Biochemist: The target is an antibiotic biosynthesis monooxygenase from Acidimicrobiia: MLIVAGSLVAEPGGREPFLNAVQPMVAATLEESGCHEYAFTPDPNDDNRVLLYELWDDQTALDGHFASAHMADWQETRKGLAVTSASIKKYIISSVEDLG

The starting nanobody is: EVQLVESGGGVVQPGGSLRLSCAASGFTFTDYAMSWVRQAPGKGPEWVSWIIDHFAFDFYADSVKGRFTISRDNSKNTLYLQMNSLRPEDTALYYCARDKNSDGSGEYDYSSQGTLVTVSS

Backbone model:
């Protein structure tokens, strides 16, 4: 199990165009058999910040995602968006405990 | 062992172009954000650009936006910096660095020795 999580920062006024533009990739990514979670969420405490959460079966699933047609489409779409910074990490999960 | 080996520096006239390369080995290249950093004579280090493989984001210092382009070729484990419209103030030692936390914070755990770029009239 892998978690990819972090945040992205857009220029002022850039968050909504980013969130709108990413939705086709989100929809296609959620159809991948090894993807369990894939979310871009506005941070309620920072108008320029987007929170990222992804949950994947393993590195093979994540590698398949990077090779997908919808990721290639996203790489072109992304060039028109005003993202100024990113902080994204991959977490390799040793254990999972259900808390509710 | 982690190794970063840069090349491509030299002397160029103002308005000219250079392409720097940084060959990486000893780690999974795609797991890390990578940066170019420069240090002008008598000054402290200044980050120039960094790139993260996830979502293919690239970022630039204001002083180089529109003139410099960072890229990476994961099949060759190589980081690049294309420098166009060079100015005398771009004269510096340029080195590549691995971002320790992959967050652009400027914390690097490994860096190359550096290649000198001189822009002179």
């Amino acid at each position: 199990m892998l978690i990819v999580a972090g945040s992205l920062v857009a220029e002022p006024g850039g968050r909504e165009p980013f969130l709108n533009a990413v939705q086709p990739m989100v929809a296609a990514t959620l159809e991948e058999s090894g993807c369990h979670e894939y979310a871009f969420t506005p941070d309620p405490n920072d108008d320029n910040r987007v929170l990222l959460y992804e949950l994947w079966d393993d590195q093979t699933a994540l590698d398949g995602h990077f090779a997908s047609a919808h990721m290639a489409d996203w790489q072109e779409t992304r060039k028109g968006l005003a993202v100024t910074s990113a902080s994204i990490k991959k977490y390799i999960i040793s254990s999972v405990e259900d808390l509710g | 062992e982690v190794q970063l080996v840069e090349s491509g520096g030299g002397v160029v006239q103002p308005g000219g172009s250079l392409r720097l390369s940084c060959a990486a080995s000893g780690f999974t290249f795609t797991d890390y954000a990578m940066s170019w950093v420069r240090q002008a004579p008598g000054k402290g280090p200044e980050w120039v650009s960094w790139i993260i493989d996830h979502f293919a984001f690239d970022f630039y210092a204001d002083s180089v936006k529109g003139r410099f382009t960072i890229s990476r070729d994961n099949s060759k484990n190589t980081l690049y910096l294309q420098m166009n419209s060079l100015r005398p103030e771009d004269t510096a030692l340029y080195y590549c660095a691995r971002d320790k936390n992959s967050d652009g914070s400027g914390e690097y755990d490994y860096s190359s020795q550096g290649t000198l770029v001189t822009v002179s009239s």

Structural biologist: All the structures and binding effects we discuss are predictions rather than measurements.

Biochemist: Numbering each chain sequentially, the first variant has Ala56→Glu and Phe57→Ser in the binder's CDR2 loop. Do they hurt binding?

Structural biologist: Yes, they hurt predicted binding. Neither the start nor this variant docks reliably, so contacts cannot say why. The start remains the parent sequence.

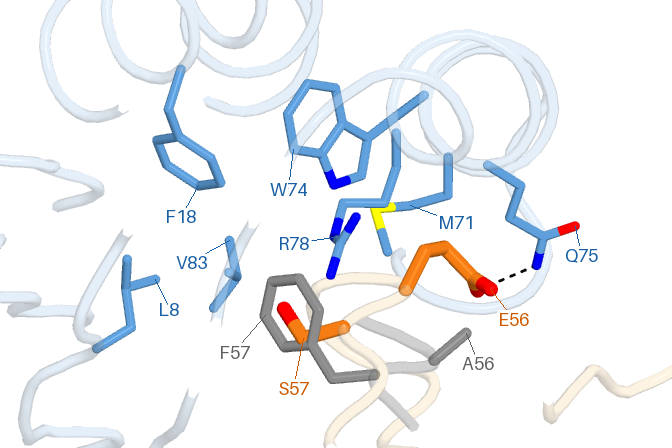
Ala56→Glu and Phe57→Ser, with old side chains gray, new ones orange and target residues, including Trp74, Arg78 and Val83, blue. The close-ups each come from a single predicted structure, whose polar contacts are dashed; some don't hold up in repeat predictions, and the text doesn't count them.

Biochemist: How would you sort Thr30→Ser in CDR1 together with Phe57→Leu: stronger binder, weaker binder or no change?

Structural biologist: No predicted change, so neither is kept. Both preserve the side chain's general character, and the binder's placement stays uncertain.

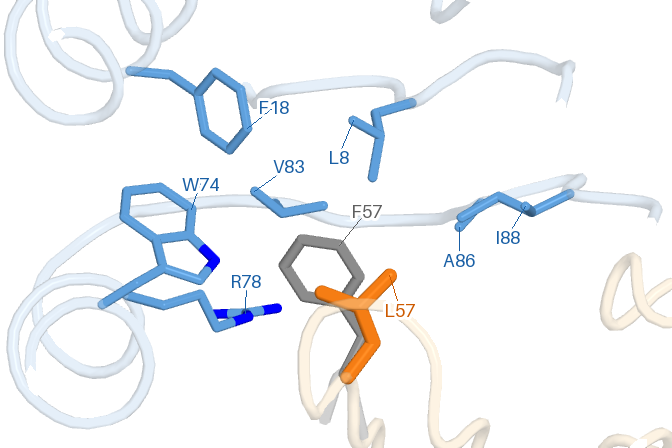
Phe57→Leu with target Leu8, Trp74, Arg78 and Val83.

Biochemist: What is the effect of His54→Trp in CDR2 plus Asp103→Ser in CDR3?

Structural biologist: Negative, as modelled. With two substitutions and no dependable structure, I cannot single out either.

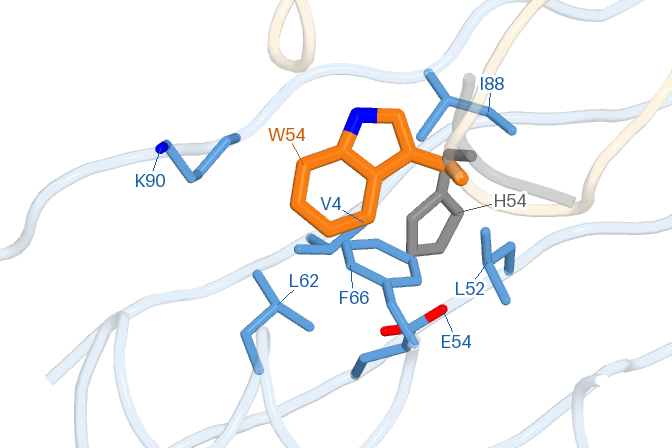
His54→Trp with target Val4, Glu54, Phe66 and Ile88.

Biochemist: Does Ser102→Ala, in CDR3, make it bind better?

Structural biologist: No, computed binding stays about the same. Removing that hydroxyl leaves the docking unresolved.

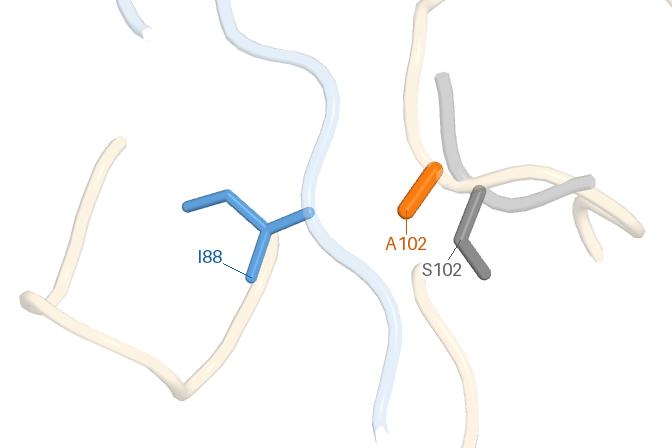
Ser102→Ala with target Ile88.

Biochemist: Is Asp103→Trp deleterious?

Structural biologist: Yes, it is predicted to be. A bulky ring may be a poor replacement for this small acid, though there are no trustworthy contacts to check.

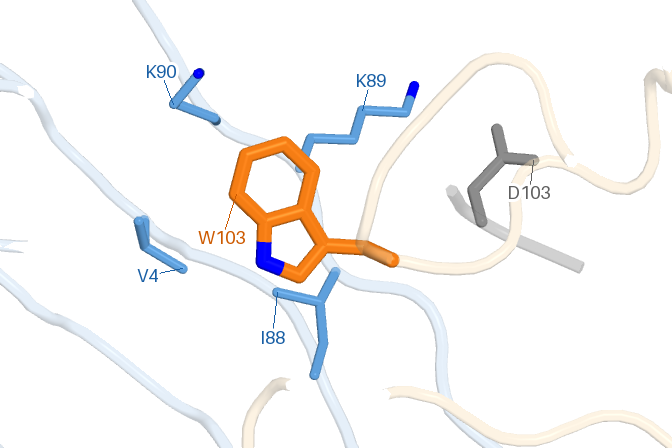
Asp103→Trp with target Ile88, Lys89 and Lys90, the old binder laid onto the new pose.

Biochemist: Back in CDR2, does Asp53→Phe hurt binding?

Structural biologist: No, it is predicted to help. The binder now takes a credible position, with its Phe53 against Phe66 on a target helix. An aromatic ring probably suits that nonpolar neighbour better than a carboxylate, which is costly to pull out of water. This becomes the parent sequence.

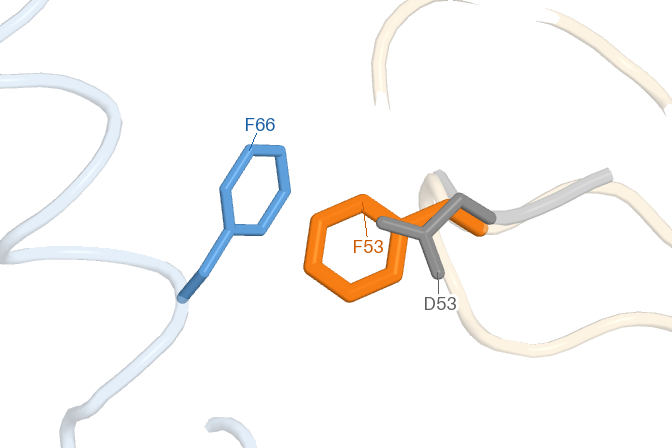
Asp53→Phe with target Phe66.

Biochemist: The binder's Phe59 lies along target Val83, Thr84, Ser85 and Ala86. Is Phe59→Tyr stronger, weaker or unchanged?

Structural biologist: Unchanged in the prediction, so it is not kept. Tyr59 hydrogen-bonds to target Glu11 and still touches Thr84, while binder Trp50 gains contacts along that stretch. However, binder His54, Phe55 and Phe57 lose their packing with target Ile88, Trp74 and Leu8, respectively, so gains and losses may cancel.

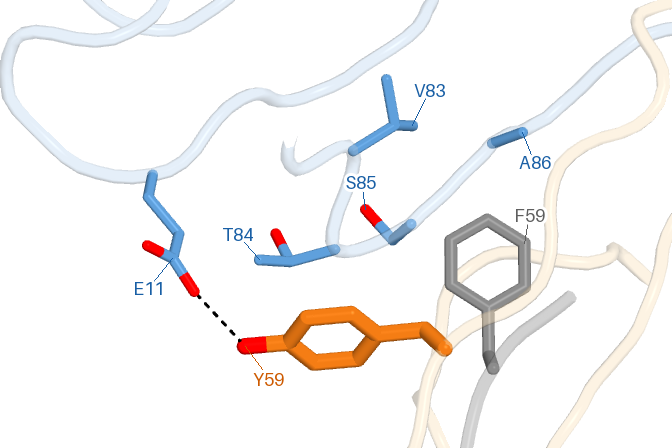
Phe59→Tyr with target Glu11 and Val83 through Ala86.

Biochemist: Binder Phe55 sits among target Met25, Phe40, Leu52, Trp74 and Ile88, its backbone hydrogen-bonded to Trp74. A verdict on Phe55→Leu?

Structural biologist: Positive, by prediction. Leucine keeps the backbone bond and nestles against target Leu8, Phe40 and Ile88. A smaller, branched side chain may fit this hydrophobic pocket more comfortably than a rigid ring. The parent sequence now carries Phe53 and Leu55.

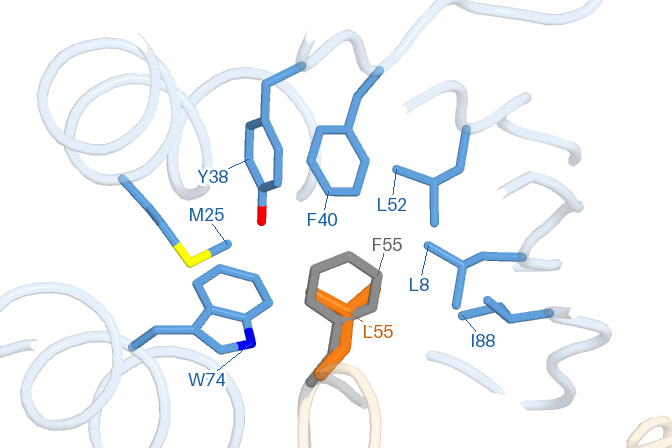
Phe55→Leu with target Leu8, Met25, Phe40, Trp74 and Ile88.

Biochemist: Binder Asp103 rests against Ser87 on a target strand. Does Asp103→Tyr improve binding?

Structural biologist: No, predicted binding is far worse, and the complex loses its defined arrangement. As with tryptophan earlier, the ring may be too bulky, or the acid may matter.

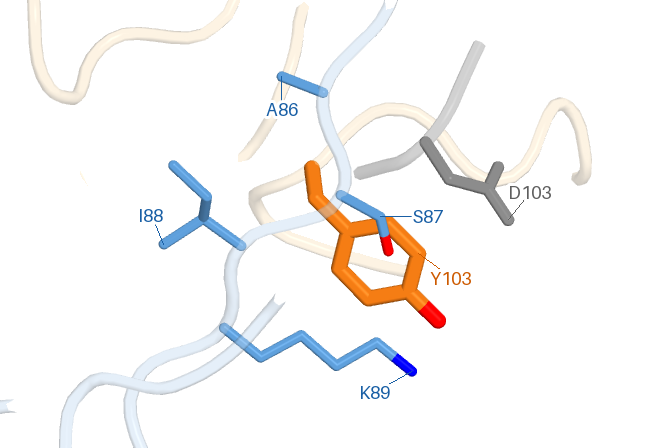
Asp103→Tyr with target Ala86 through Lys89, the variant laid onto the earlier design's pose.

Biochemist: Binder Ile52 touches target Ile88. Binder His54 contacts target Val4, Phe66 and Ile88 and hydrogen-bonds to target Glu54. Is Ile52→Phe with His54→Phe deleterious?

Structural biologist: Yes, severely so in the model, and no reliable docking remains. Phenylalanine cannot make histidine's hydrogen bond, and added bulk at 52 could crowd the strand, but the two effects cannot be separated.

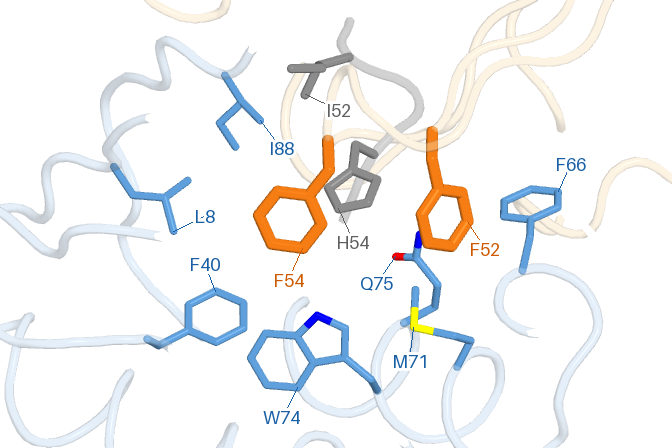
Ile52→Phe and His54→Phe with target Phe66, Trp74 and Ile88.

Biochemist: Binder Leu55 occupies the pocket lined by target Leu8, Phe40 and Ile88. Does Leu55→Glu hurt?

Structural biologist: Yes, it badly hurts predicted binding, and the placement becomes uncertain. The pocket accepts phenylalanine and prefers leucine, so burying a charge there is the likely problem.

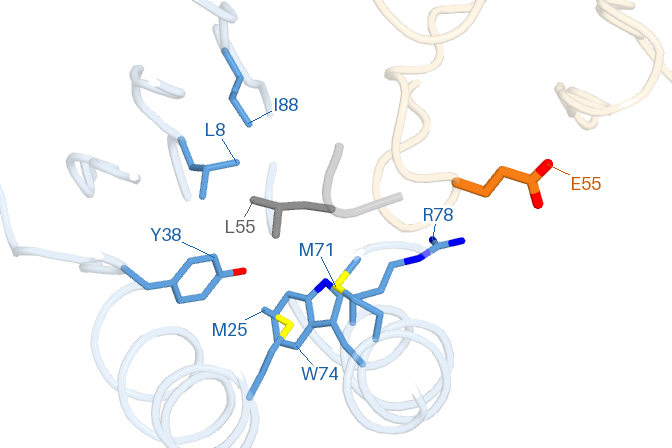
Leu55→Glu with target Leu8, Trp74 and Ile88, the variant laid onto the earlier design's pose.

Biochemist: Binder Asp31 forms a salt bridge with target Lys90, and binder Ile52 meets target Ile88. Which bin for Asp31→Tyr plus Ile52→Val?

Structural biologist: A much weaker binder, as computed, without a settled position. Tyrosine gives up the charge pairing and valine shortens a hydrophobic side chain. Either or both could be responsible.

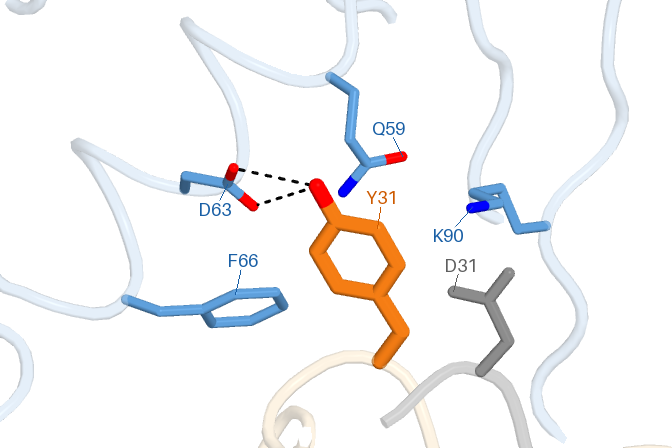
Asp31→Tyr with target Asp63, Phe66 and Lys90.

Biochemist: Binder Asn101 only grazes target Ser87 and Lys89. What is the effect of Asn101→His?

Structural biologist: Neutral, in the prediction. A backbone hydrogen bond to target Lys89 appears but seems to add little, perhaps because water competes for it. Asparagine stays.

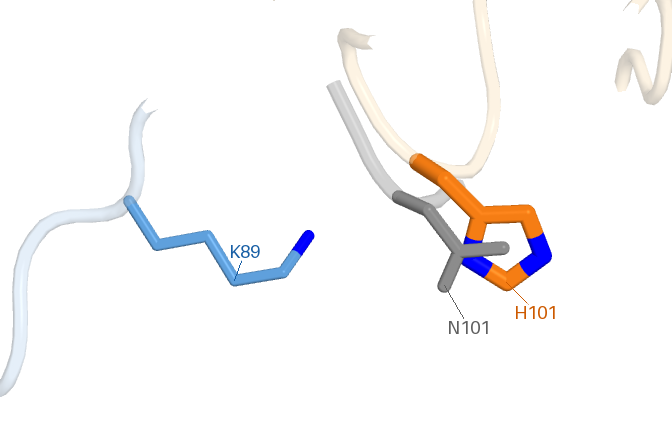
Asn101→His with target Lys89.

Biochemist: Binder Asp58 makes a salt bridge with Arg78 on a target helix. Does Asp58→Glu bind better?

Structural biologist: No, expected binding is about the same. Glutamate keeps the bridge, suggesting that charge matters more than reach here. The parent sequence retains aspartate.

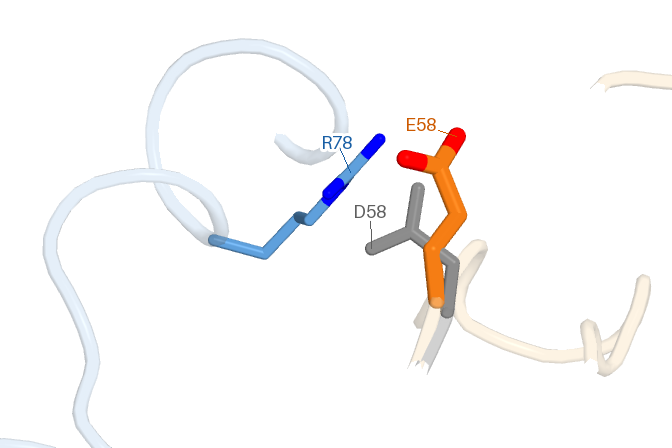
Asp58→Glu with target Arg78.

Biochemist: Binder Phe59 covers target Val83 through Ala86, and binder Asp103 touches target Ser87. Is Phe59→Leu with Asp103→Ala deleterious?

Structural biologist: Yes, the prediction is strongly unfavourable, with no convincing complex. Both substitutions trim side chains facing the same target strand and may loosen the hold on it, though neither is tested alone.

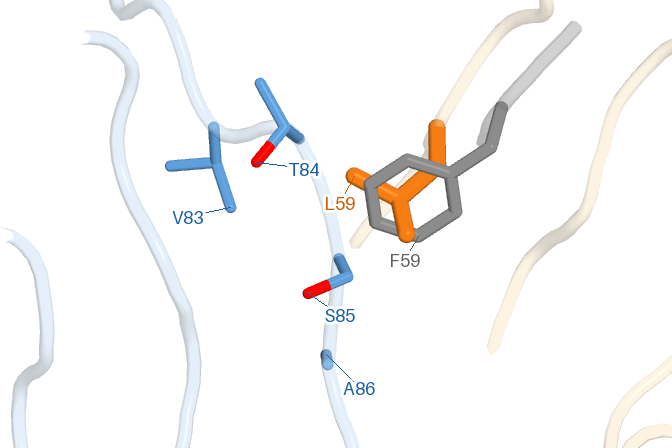
Phe59→Leu with target Val83 through Ala86.

Biochemist: Take binder His54, bonded to target Glu54, and Phe59, along that strand. Do His54→Thr and Phe59→Val together hurt?

Structural biologist: Yes, modelled binding falls sharply and the docking is unreliable. Threonine may be too short to reach the target's glutamate, and valine offers less surface than a ring. Their shares of the loss are unknown.

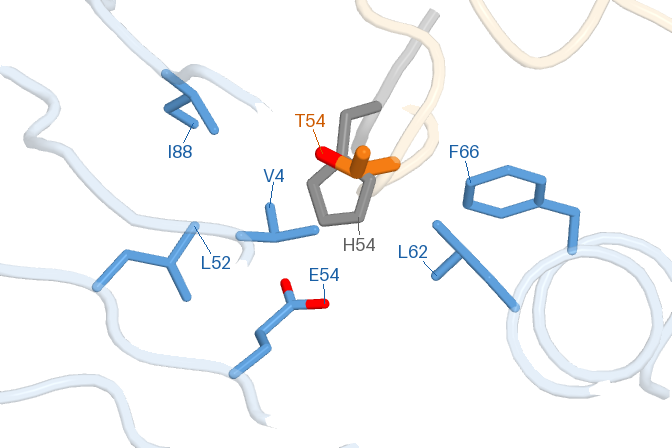
His54→Thr with target Val4, Glu54, Phe66 and Ile88.

Biochemist: Ile52→Thr alone changes a binder residue that leans on target Ile88. Stronger, weaker or no change?

Structural biologist: Weaker, by prediction. Thr52 leaves Ile88 and merely brushes target Ala86, while binder Trp50 loses its own contact with Ala86. The position seems to need more hydrophobic surface than threonine provides.

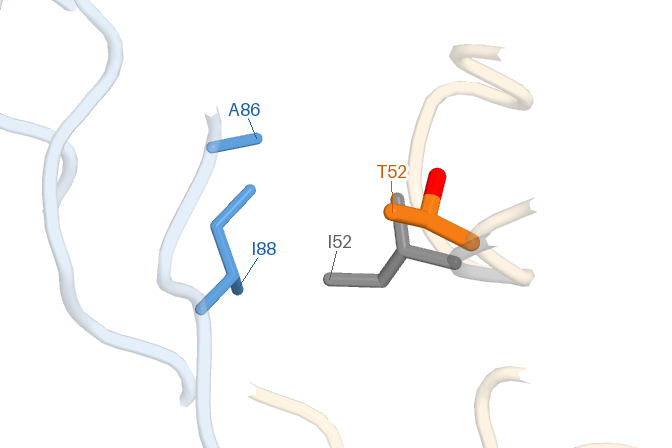
Ile52→Thr with target Ala86 and Ile88.

Biochemist: Returning to binder Asp103, beside target Ser87, what is your word for Asp103→Phe?

Structural biologist: Negative, with a large predicted loss and no clear placement. Tryptophan, tyrosine and phenylalanine all do worse here, which suggests limited room, a useful role for the acid, or both.

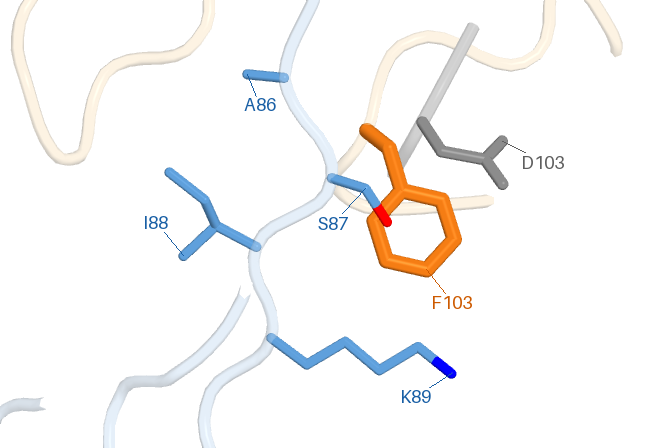
Asp103→Phe with target Ala86 through Lys89.

Biochemist: Binder Phe57 contacts target Leu8, Phe18, Trp74, Arg78 and Val83, while binder Phe59 spans target Val83 through Ala86. Does Phe57→Leu with Phe59→Tyr make it bind better?

Structural biologist: Yes, predicted binding goes up greatly, and both are kept. Leu57 touches target Arg78 and Val83, while Tyr59 hydrogen-bonds to target Glu11 and rests on Thr84. Binder Trp50 trades target Ala86 for Thr84 and Ser85 and gains a hydrogen bond to the Thr84 backbone. Binder Ile52 and Asp103 lose their packing with target Ile88 and Ser87.

Tyr59 was neutral before Leu55 was present, and Leu57 was neutral alongside Ser30 in the starting sequence. The smaller leucines may let the loop settle so that the new hydrogen bonds pay off, but neither substitution is isolated in this parent sequence.

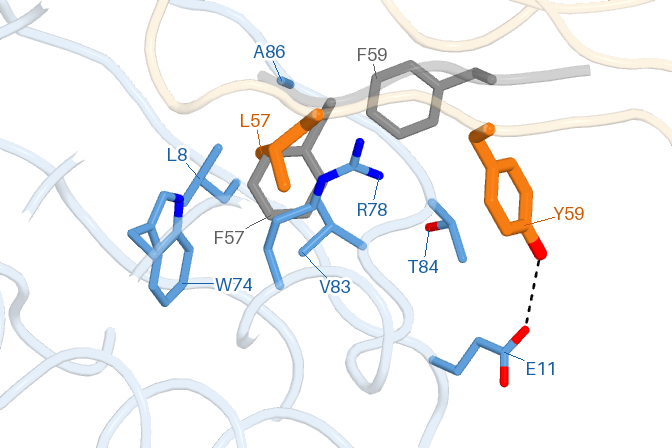
Phe57→Leu and Phe59→Tyr with target Glu11, Arg78, Val83 and Thr84.

Biochemist: Which design ranks best overall?

Structural biologist: That variant, carrying Asp53→Phe, Phe55→Leu, Phe57→Leu and Phe59→Tyr. It is predicted to bind far better than the start, with moderate confidence in its interface. Its sequence is: EVQLVESGGGVVQPGGSLRLSCAASGFTFTDYAMSWVRQAPGKGPEWVSWIIFHLALDYYADSVKGRFTISRDNSKNTLYLQMNSLRPEDTALYYCARDKNSDGSGEYDYSSQGTLVTVSS

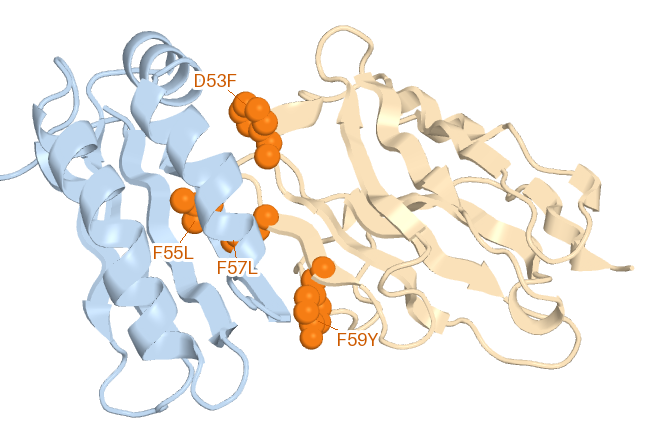
The final complex, target pale blue and binder pale orange, with side chains that differ from the start as orange spheres.

Biochemist: So what does this target want from a binder?

Structural biologist: The predictions favor an interface carried mainly by CDR2 and its flanks. For nonpolar contacts, they favor an aromatic ring at binder position 53 against target Phe66, and leucine at 55 beside target Leu8 and Phe40. Leucine at 57 does well when paired with tyrosine at 59, which reaches target Glu11.

Polar partners surround those contacts. Binder His54 bonds to target Glu54, binder Asp31 pairs with target Lys90, and either acid at 58 pairs with target Arg78. The backbone at binder positions 55 and 56 bonds to target Trp74 and Arg78, while binder Trp50 and Ser102 bond to the target's backbone at Thr84 and Ala86.

The predictions disfavor an acid at binder position 55, threonine at 52 and aromatic rings at 103. Replacing Asp31 or His54, or shrinking residue 59, also looks risky, although that evidence comes only from paired substitutions.